Substitutions in a minibinder against a molybdopterin synthase sulfur carrier subunit

A phenylalanine just ahead of the target's closing Ala-Gly-Gly was the most distinctive residue of this site, a large aromatic ring on a loop. The target was the molybdopterin synthase sulfur carrier subunit from Flavobacteriaceae, and the binder had 68 residues, with an N-terminal loop and two helices. Every structure here, and every call on whether binding rose, fell or held, came from computation rather than measurement.

Target sequence: MAVIKYFGAIAEVTNCNEEQIEVSDLKVSDCLELLNEKYNLNTIDVSVALNQNLVDRESTIKLSDNDEIALLPPFAGG

Starting binder: SNPGQIPISADRLRAGIRRLQRYEARLKYLLKNKAKSSATRRRLRQRIQYAKDYMELLKKMVAAVLAQ

This is the structural model for those sequences.
């Protein structure tokens, strides 16, 4: 099981601050696809952190048990 | 750098932290001075805790960037 945490206005869309998911054979991109289907999230832009590191939302990094995935509003440009 | 990671500056993350600090301060002010109903007060306390949790994540991300 990995934990997904929702921040900013994203938590209001999901109506929860966090949830756990089964991650066997899932990549980051697979997980985001499932969440977009479940919650109809803002598909324009969401930043993703895997274990406190920003990753591409299309990343093929495989998820592991005890991973923390944070969905964040995009960071403002400089 | 690790595959799939997106670089971000500590300064950008710190700007996010400062924005959340201002937001938390506003919520604390509303809780102390304006909120009257128990439902409104509970919602404000939840949002304050949420702002604190969000800042904690951003601080951990700053630490991760600086450790690189």
């Amino acid at each position: 099981m990995a934990v997904i945490k929702y921040f900013g206005a994203i938590a209001e869309v999901t109506n929860c601050n966090e949830e756990q998911i089964e991650v066997s054979d899932l990549k980051v991109s697979d997980c985001l696809e499932l969440l977009n289907e479940k919650y109809n999230l803002n598909t324009i832009d969401v930043s993703v952190a895997l274990n406190q590191n920003l990753v591409d939302r299309e990343s093929t990094i495989k998820l592991s048990d005890n991973d923390e995935i944070a969905l964040l509003p995009p960071f403002a440009g400089g | 750098s690790n595959p799939g990671q997106i670089p971000i500056s500590a300064d950008r993350l710190r700007a996010g932290i400062r924005r959340l600090q201002r937001y938390e301060a506003r919520l604390k002010y509303l809780l102390k001075n304006k909120a009257k109903s128990s439902a409104t007060r509970r919602r404000l306390r939840q949002r304050i805790q949420y702002a604190k949790d969000y800042m904690e994540l951003l601080k951990k991300m700053v630490a991760a960037v600086l450790a690189q």

In the starting model, the binder's loop ran along target N53 to D56, and its I8, L13 and L58 gathered around that phenylalanine, F75. Helix 2 crossed target F7 and L72 and reached E12. Each candidate was built from and compared with the baseline, meaning the best design at that point.

My read on the first candidate, I6→K in the loop, was a predicted loss in affinity. I6 had made a backbone hydrogen bond with target L54 while resting against L54, V55 and D56. The lysine variant could not be placed reliably, so I can only infer that this stretch preferred a branched hydrophobe to a flexible, charged chain. I6 stayed.

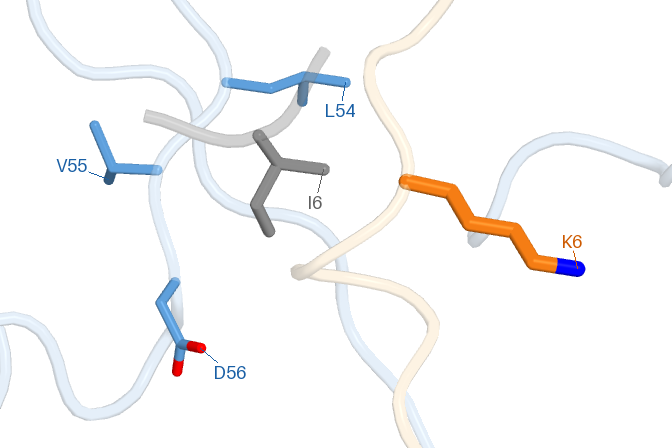
I6→K laid onto the earlier pose, with the old side chain gray, the new one orange and target L54, V55 and D56 blue. These views use one predicted model apiece and draw its polar contacts as dashes; the text counts only contacts that most of the models share.

For R47→K, Y54→Q and K59→L together in helix 2, the computed binding outlook was negative. R47 had formed a salt bridge with target E12, Y54 had covered target F7 and L72, and K59 had lacked a regular partner. No trustworthy pose emerged. Losing the aromatic ring was a plausible cause, but the candidate did not separate the three, and it was dropped.

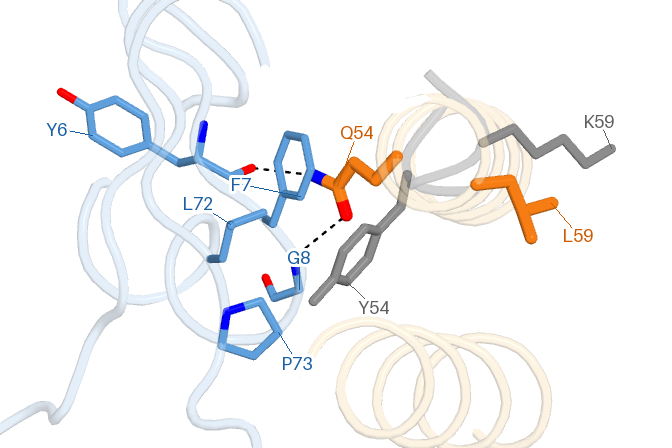
Y54→Q and K59→L, with target Y6, F7, G8, L72 and P73.

With R12→Q in helix 1, predicted binding went up. The arginine had hydrogen-bonded to the backbone of target A76, whereas the glutamine only grazed F75. Elsewhere, binder L57 picked up target A70 and binder Y50 left target F7. These contacts did not obviously explain the gain. Q12 entered the baseline.

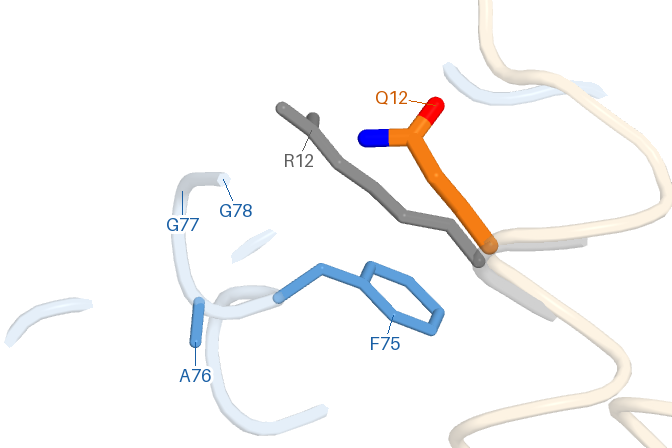
R12→Q beside target F75, A76, G77 and G78.

Against this target, R47→K alone was predicted to be favorable, and it was kept. Lysine made the same salt bridge from helix 2 to target E12, so any advantage lay in something subtler, perhaps geometry. The result also suggested that the earlier triple had suffered from its other substitutions.

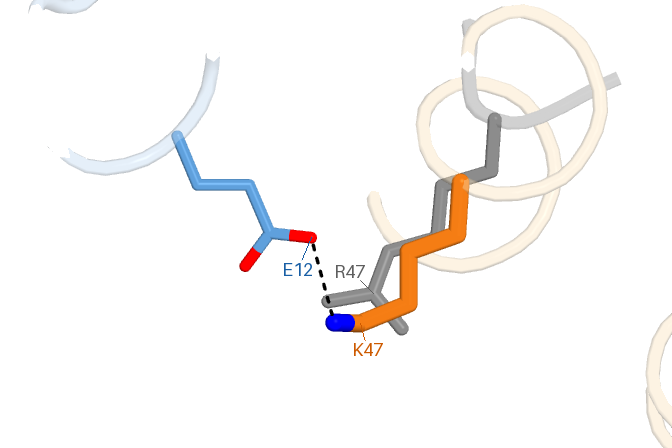
R47→K with target E12.

The M61→R variant was compared with the baseline, and its modelled binding was judged far worse. From helix 2, methionine had nestled against target A49, Q52 and L54. Arginine hydrogen-bonded to target N53 instead, and the pose shifted. Binder L20 and Y23 met target F7, but G4 lost its backbone bond to target D56, and I6 lost its packing on target L54 and V55. The patch probably could not accommodate a buried charge, and M61 remained.

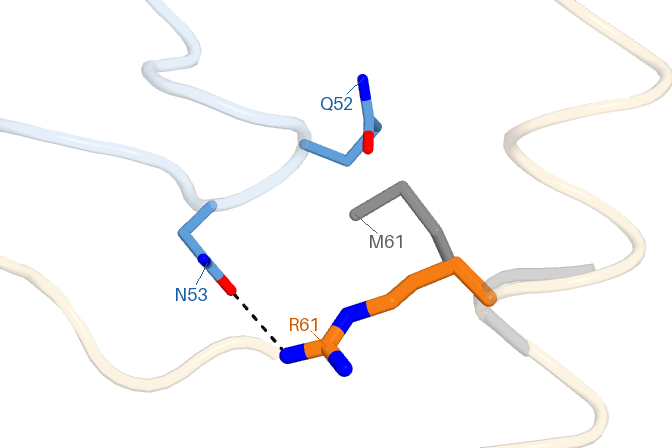
M61→R near target Q52 and N53, with the old binder laid onto the new pose.

I read Y50→M, in helix 2, as probably no real difference in predicted affinity. By then the tyrosine lay against target A11 and E12, and methionine merely brushed those residues and G8. Binder Y54 gained target G8 while binder D53 lost target F7. The ring at position 50 seemed dispensable, though the baseline did not change.

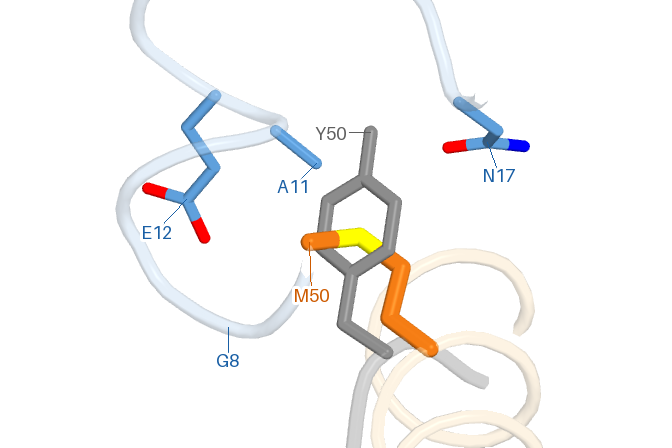
Y50→M with target G8, A11, E12 and N17.

The computed outlook for I8→Y in the loop was strongly negative. Isoleucine had bridged target L54 and F75, and with tyrosine the complex had no dependable arrangement. My inference is that the larger, rigid ring did not fit between them. I8 was retained.

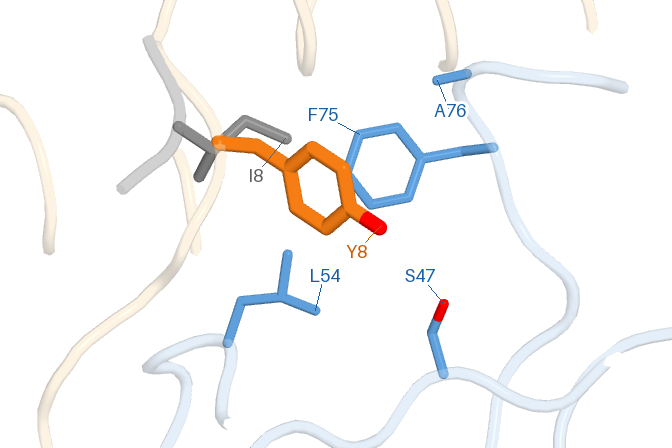
I8→Y laid onto the earlier pose, with target S47, L54, F75 and A76.

With I6→E, expected binding fell sharply, and the candidate was set aside. Again there was no reliable pose to compare with isoleucine's fit along target L54 to D56. Repulsion from D56 may have added to the damage, but since both charges had fared badly at this loop position, lost hydrophobic packing was the simpler shared explanation.

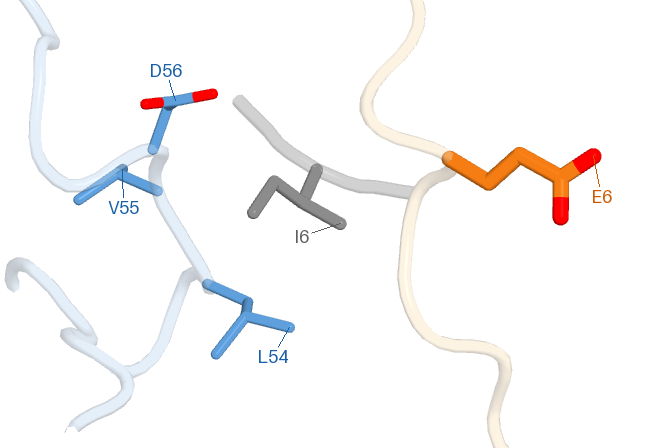
I6→E laid onto the earlier pose, with target L54, V55 and D56.

L57→G in helix 2 was predicted to be highly unfavorable. Leucine had covered target F7, A70 and L72, while glycine held no lasting contact and the binder adopted a different pose. Removing the side chain probably uncovered a hydrophobic strand surface, and glycine may also have loosened the helix. L57 stayed.

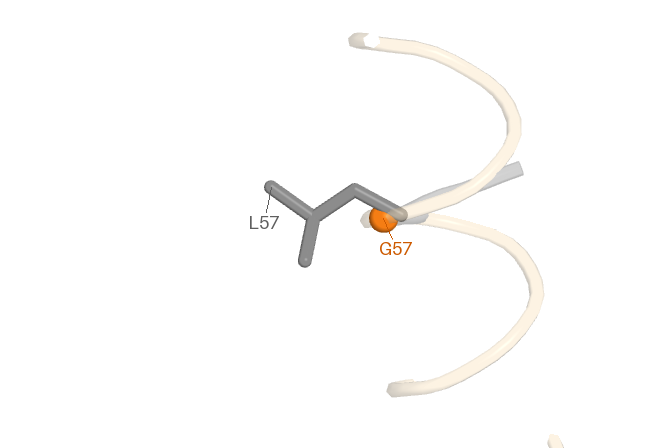
L57→G, with the old binder laid onto the new pose.

Set against the baseline, Y50→N was judged better in modelled binding. Where tyrosine had leaned on target A11 and E12, asparagine hydrogen-bonded to the target backbone at Y6 and G8, bonded to N17 and packed against F7. A short amide can both donate and accept hydrogen bonds, which may explain why it helped where methionine had not. Binder K60 also gained target Q52, although D53 lost target F7 and L57 lost target A70 and L72. N50 was carried forward.

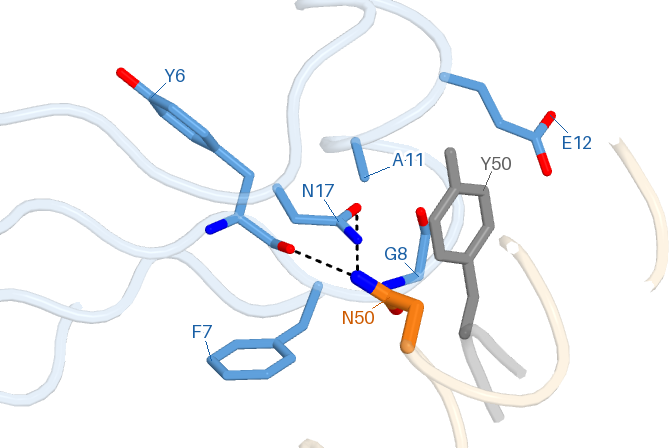
Y50→N with target Y6, F7, G8, A11, E12 and N17.

My read on G4→S in the loop was no real change in predicted affinity. Serine preserved the backbone bond to target D56, added a hydrogen bond to target S59 and touched target I61. The extra contacts brought no evident benefit, so G4 remained.

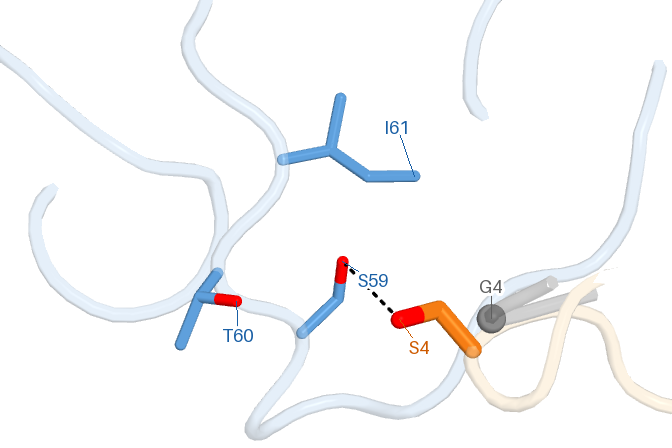
G4→S with target S59, T60 and I61.

For L58→I in helix 2, the computed outlook was neutral. Either isomer sat against target F75, which binder M61 also reached in the variant. That ring apparently accepted either branching pattern. The baseline kept L58.

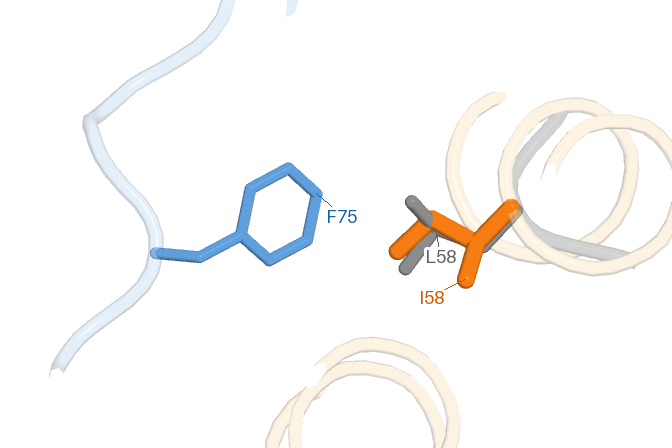
L58→I beside target F75.

When Y54→F, M55→R and A64→V were combined in helix 2, predicted binding rose, and all three joined the baseline. F54 retained the tyrosine's contacts with target F7, L72 and P73 and added F75. Position 55 had no persistent partner before or after, and position 64 still only skimmed target Q52 and N53. Binder R19 gained a hydrogen bond to the target's F75 backbone and M61 gained target A49, while K60 left target Q52. Shedding a hydroxyl could suit such a nonpolar patch, but no substitution could be credited alone.

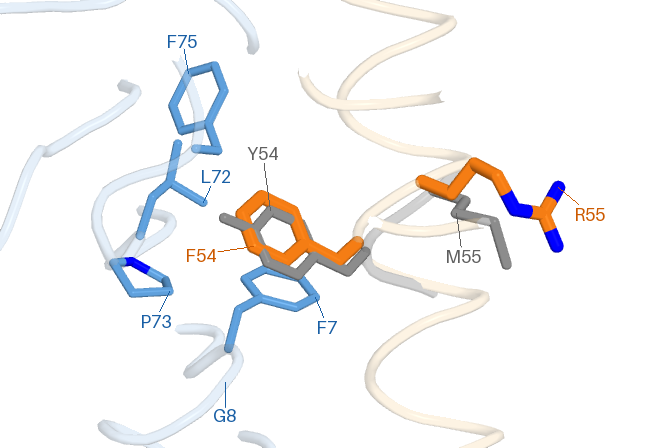
Y54→F and M55→R, with target F7, G8, L72, P73 and F75.

R43→H, K47→R and L57→F, also in helix 2, had no net predicted effect. H43 hydrogen-bonded to target E12, where R43 had made no stable contact, and R47 maintained the salt bridge. F57 spread beyond target F7 to A49, Q52, A70 and L72, while binder M61 lost A49. Undoing the earlier lysine substitution may have masked a gain, but that was unresolved, and none was adopted.

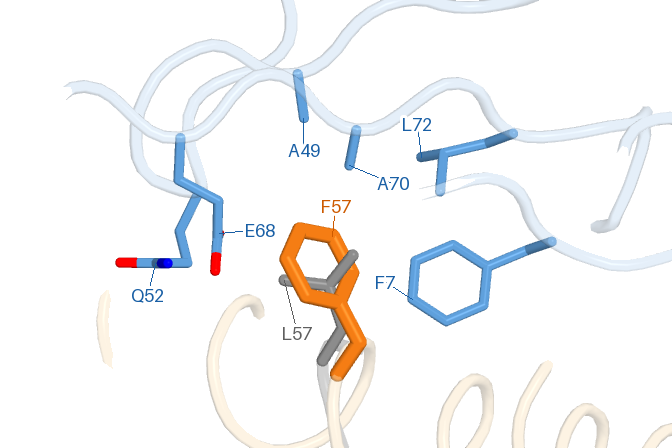
L57→F with target F7, A49, Q52, E68, A70 and L72.

The Q5→R variant was judged equivalent to the baseline in modelled binding. Both loop residues hydrogen-bonded to target N53, though only glutamine also packed against it. Either polar donor seemed adequate, and Q5 stayed.

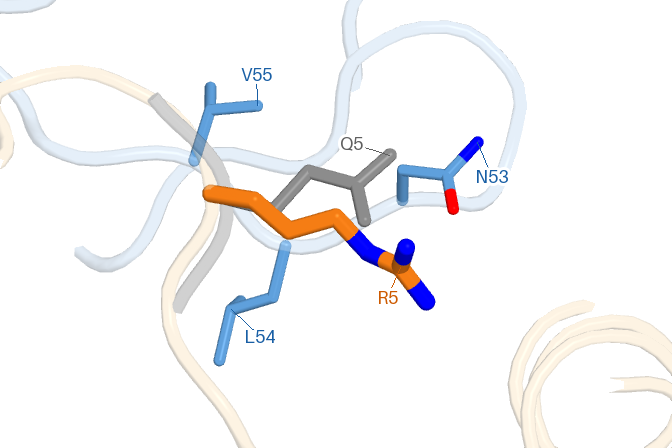
Q5→R with target N53, L54 and V55.

I read F54→M as probably making no difference to predicted affinity. Methionine reached the same target residues from helix 2, namely F7, L72, P73 and F75, which suggested that nonpolar bulk mattered more than aromaticity. F54 was kept.

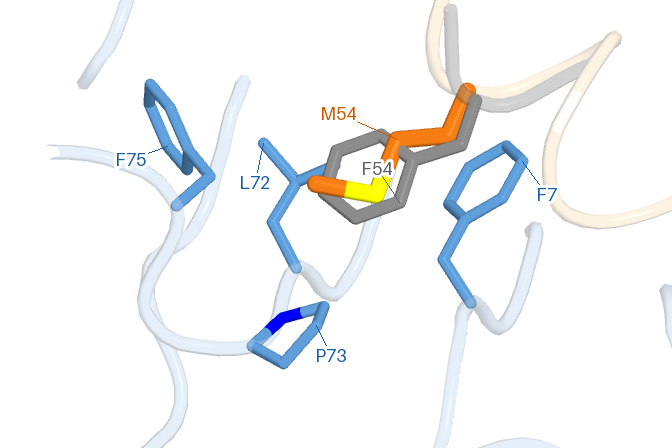
F54→M with target F7, L72, P73 and F75.

For Q5→V in the loop, Y29→F in helix 1 and N50→H in helix 2, the computed outlook was strongly negative. Valine gave up the bond to target N53 and scarcely reached L54 and V55, while position 29 had no regular target contact either way. Histidine kept the bond to the target's Y6 backbone and lay against F7 and N17, but lost the hydrogen bonds to G8 and N17. The binder's K47 salt bridge disappeared too, as did the contacts of R19 and F54 with target F75. Disrupted polar anchoring was a likely cause, though the blame could not be divided. The baseline stood.

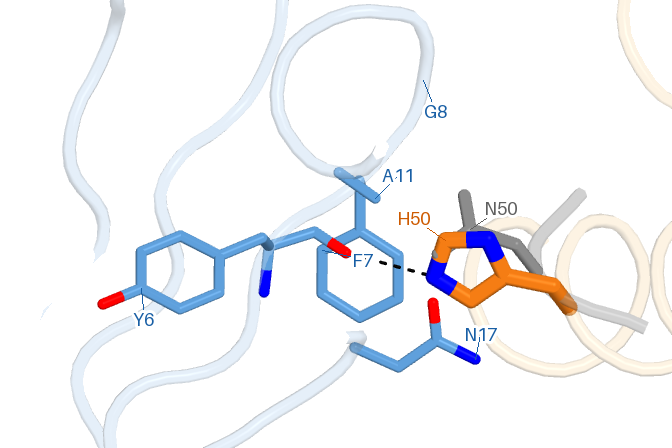
N50→H with target Y6, F7, G8, A11 and N17.

The best design overall carried R12→Q, R47→K, Y50→N, Y54→F, M55→R and A64→V. It ranked far above the start, with a confidently predicted interface.

Final binder: SNPGQIPISADQLRAGIRRLQRYEARLKYLLKNKAKSSATRRRLRQKIQNAKDFRELLKKMVAVVLAQ

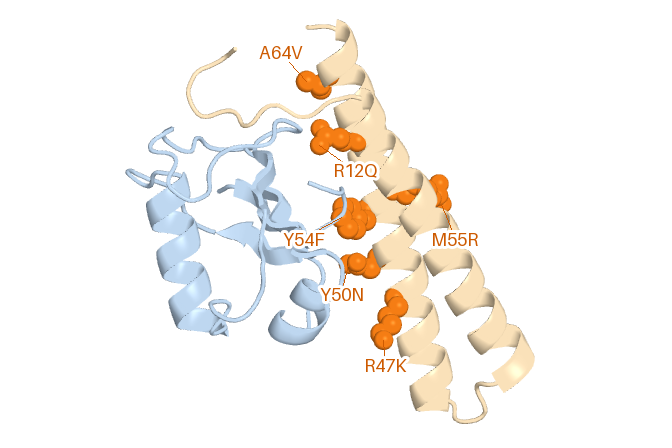
The final complex, with the target pale blue, the binder pale orange and side chains that differ from the start as orange spheres.

For this target, the predictions favored a hydrophobic center with polar anchors around it. In the binder's loop, that meant backbone pairing from positions 4 and 6 to target D56 and L54, isoleucine at 6 and 8, and a hydrogen-bond donor at 5. Target F75 was met by aliphatic side chains at binder 13 and 58, with R19 bonding to its backbone, and glutamine was preferred to arginine at nearby binder position 12. Helix 2 did best with lysine at 47 facing target E12, asparagine at 50 bonding to target Y6, G8 and N17, and sizeable nonpolar residues at 54, 57 and 61. The predictions argued against charge at 6, tyrosine at 8, glycine at 57 and arginine at 61. Glutamine at 54, histidine at 50 and valine at 5 were also suspect, though they were tried only in combinations.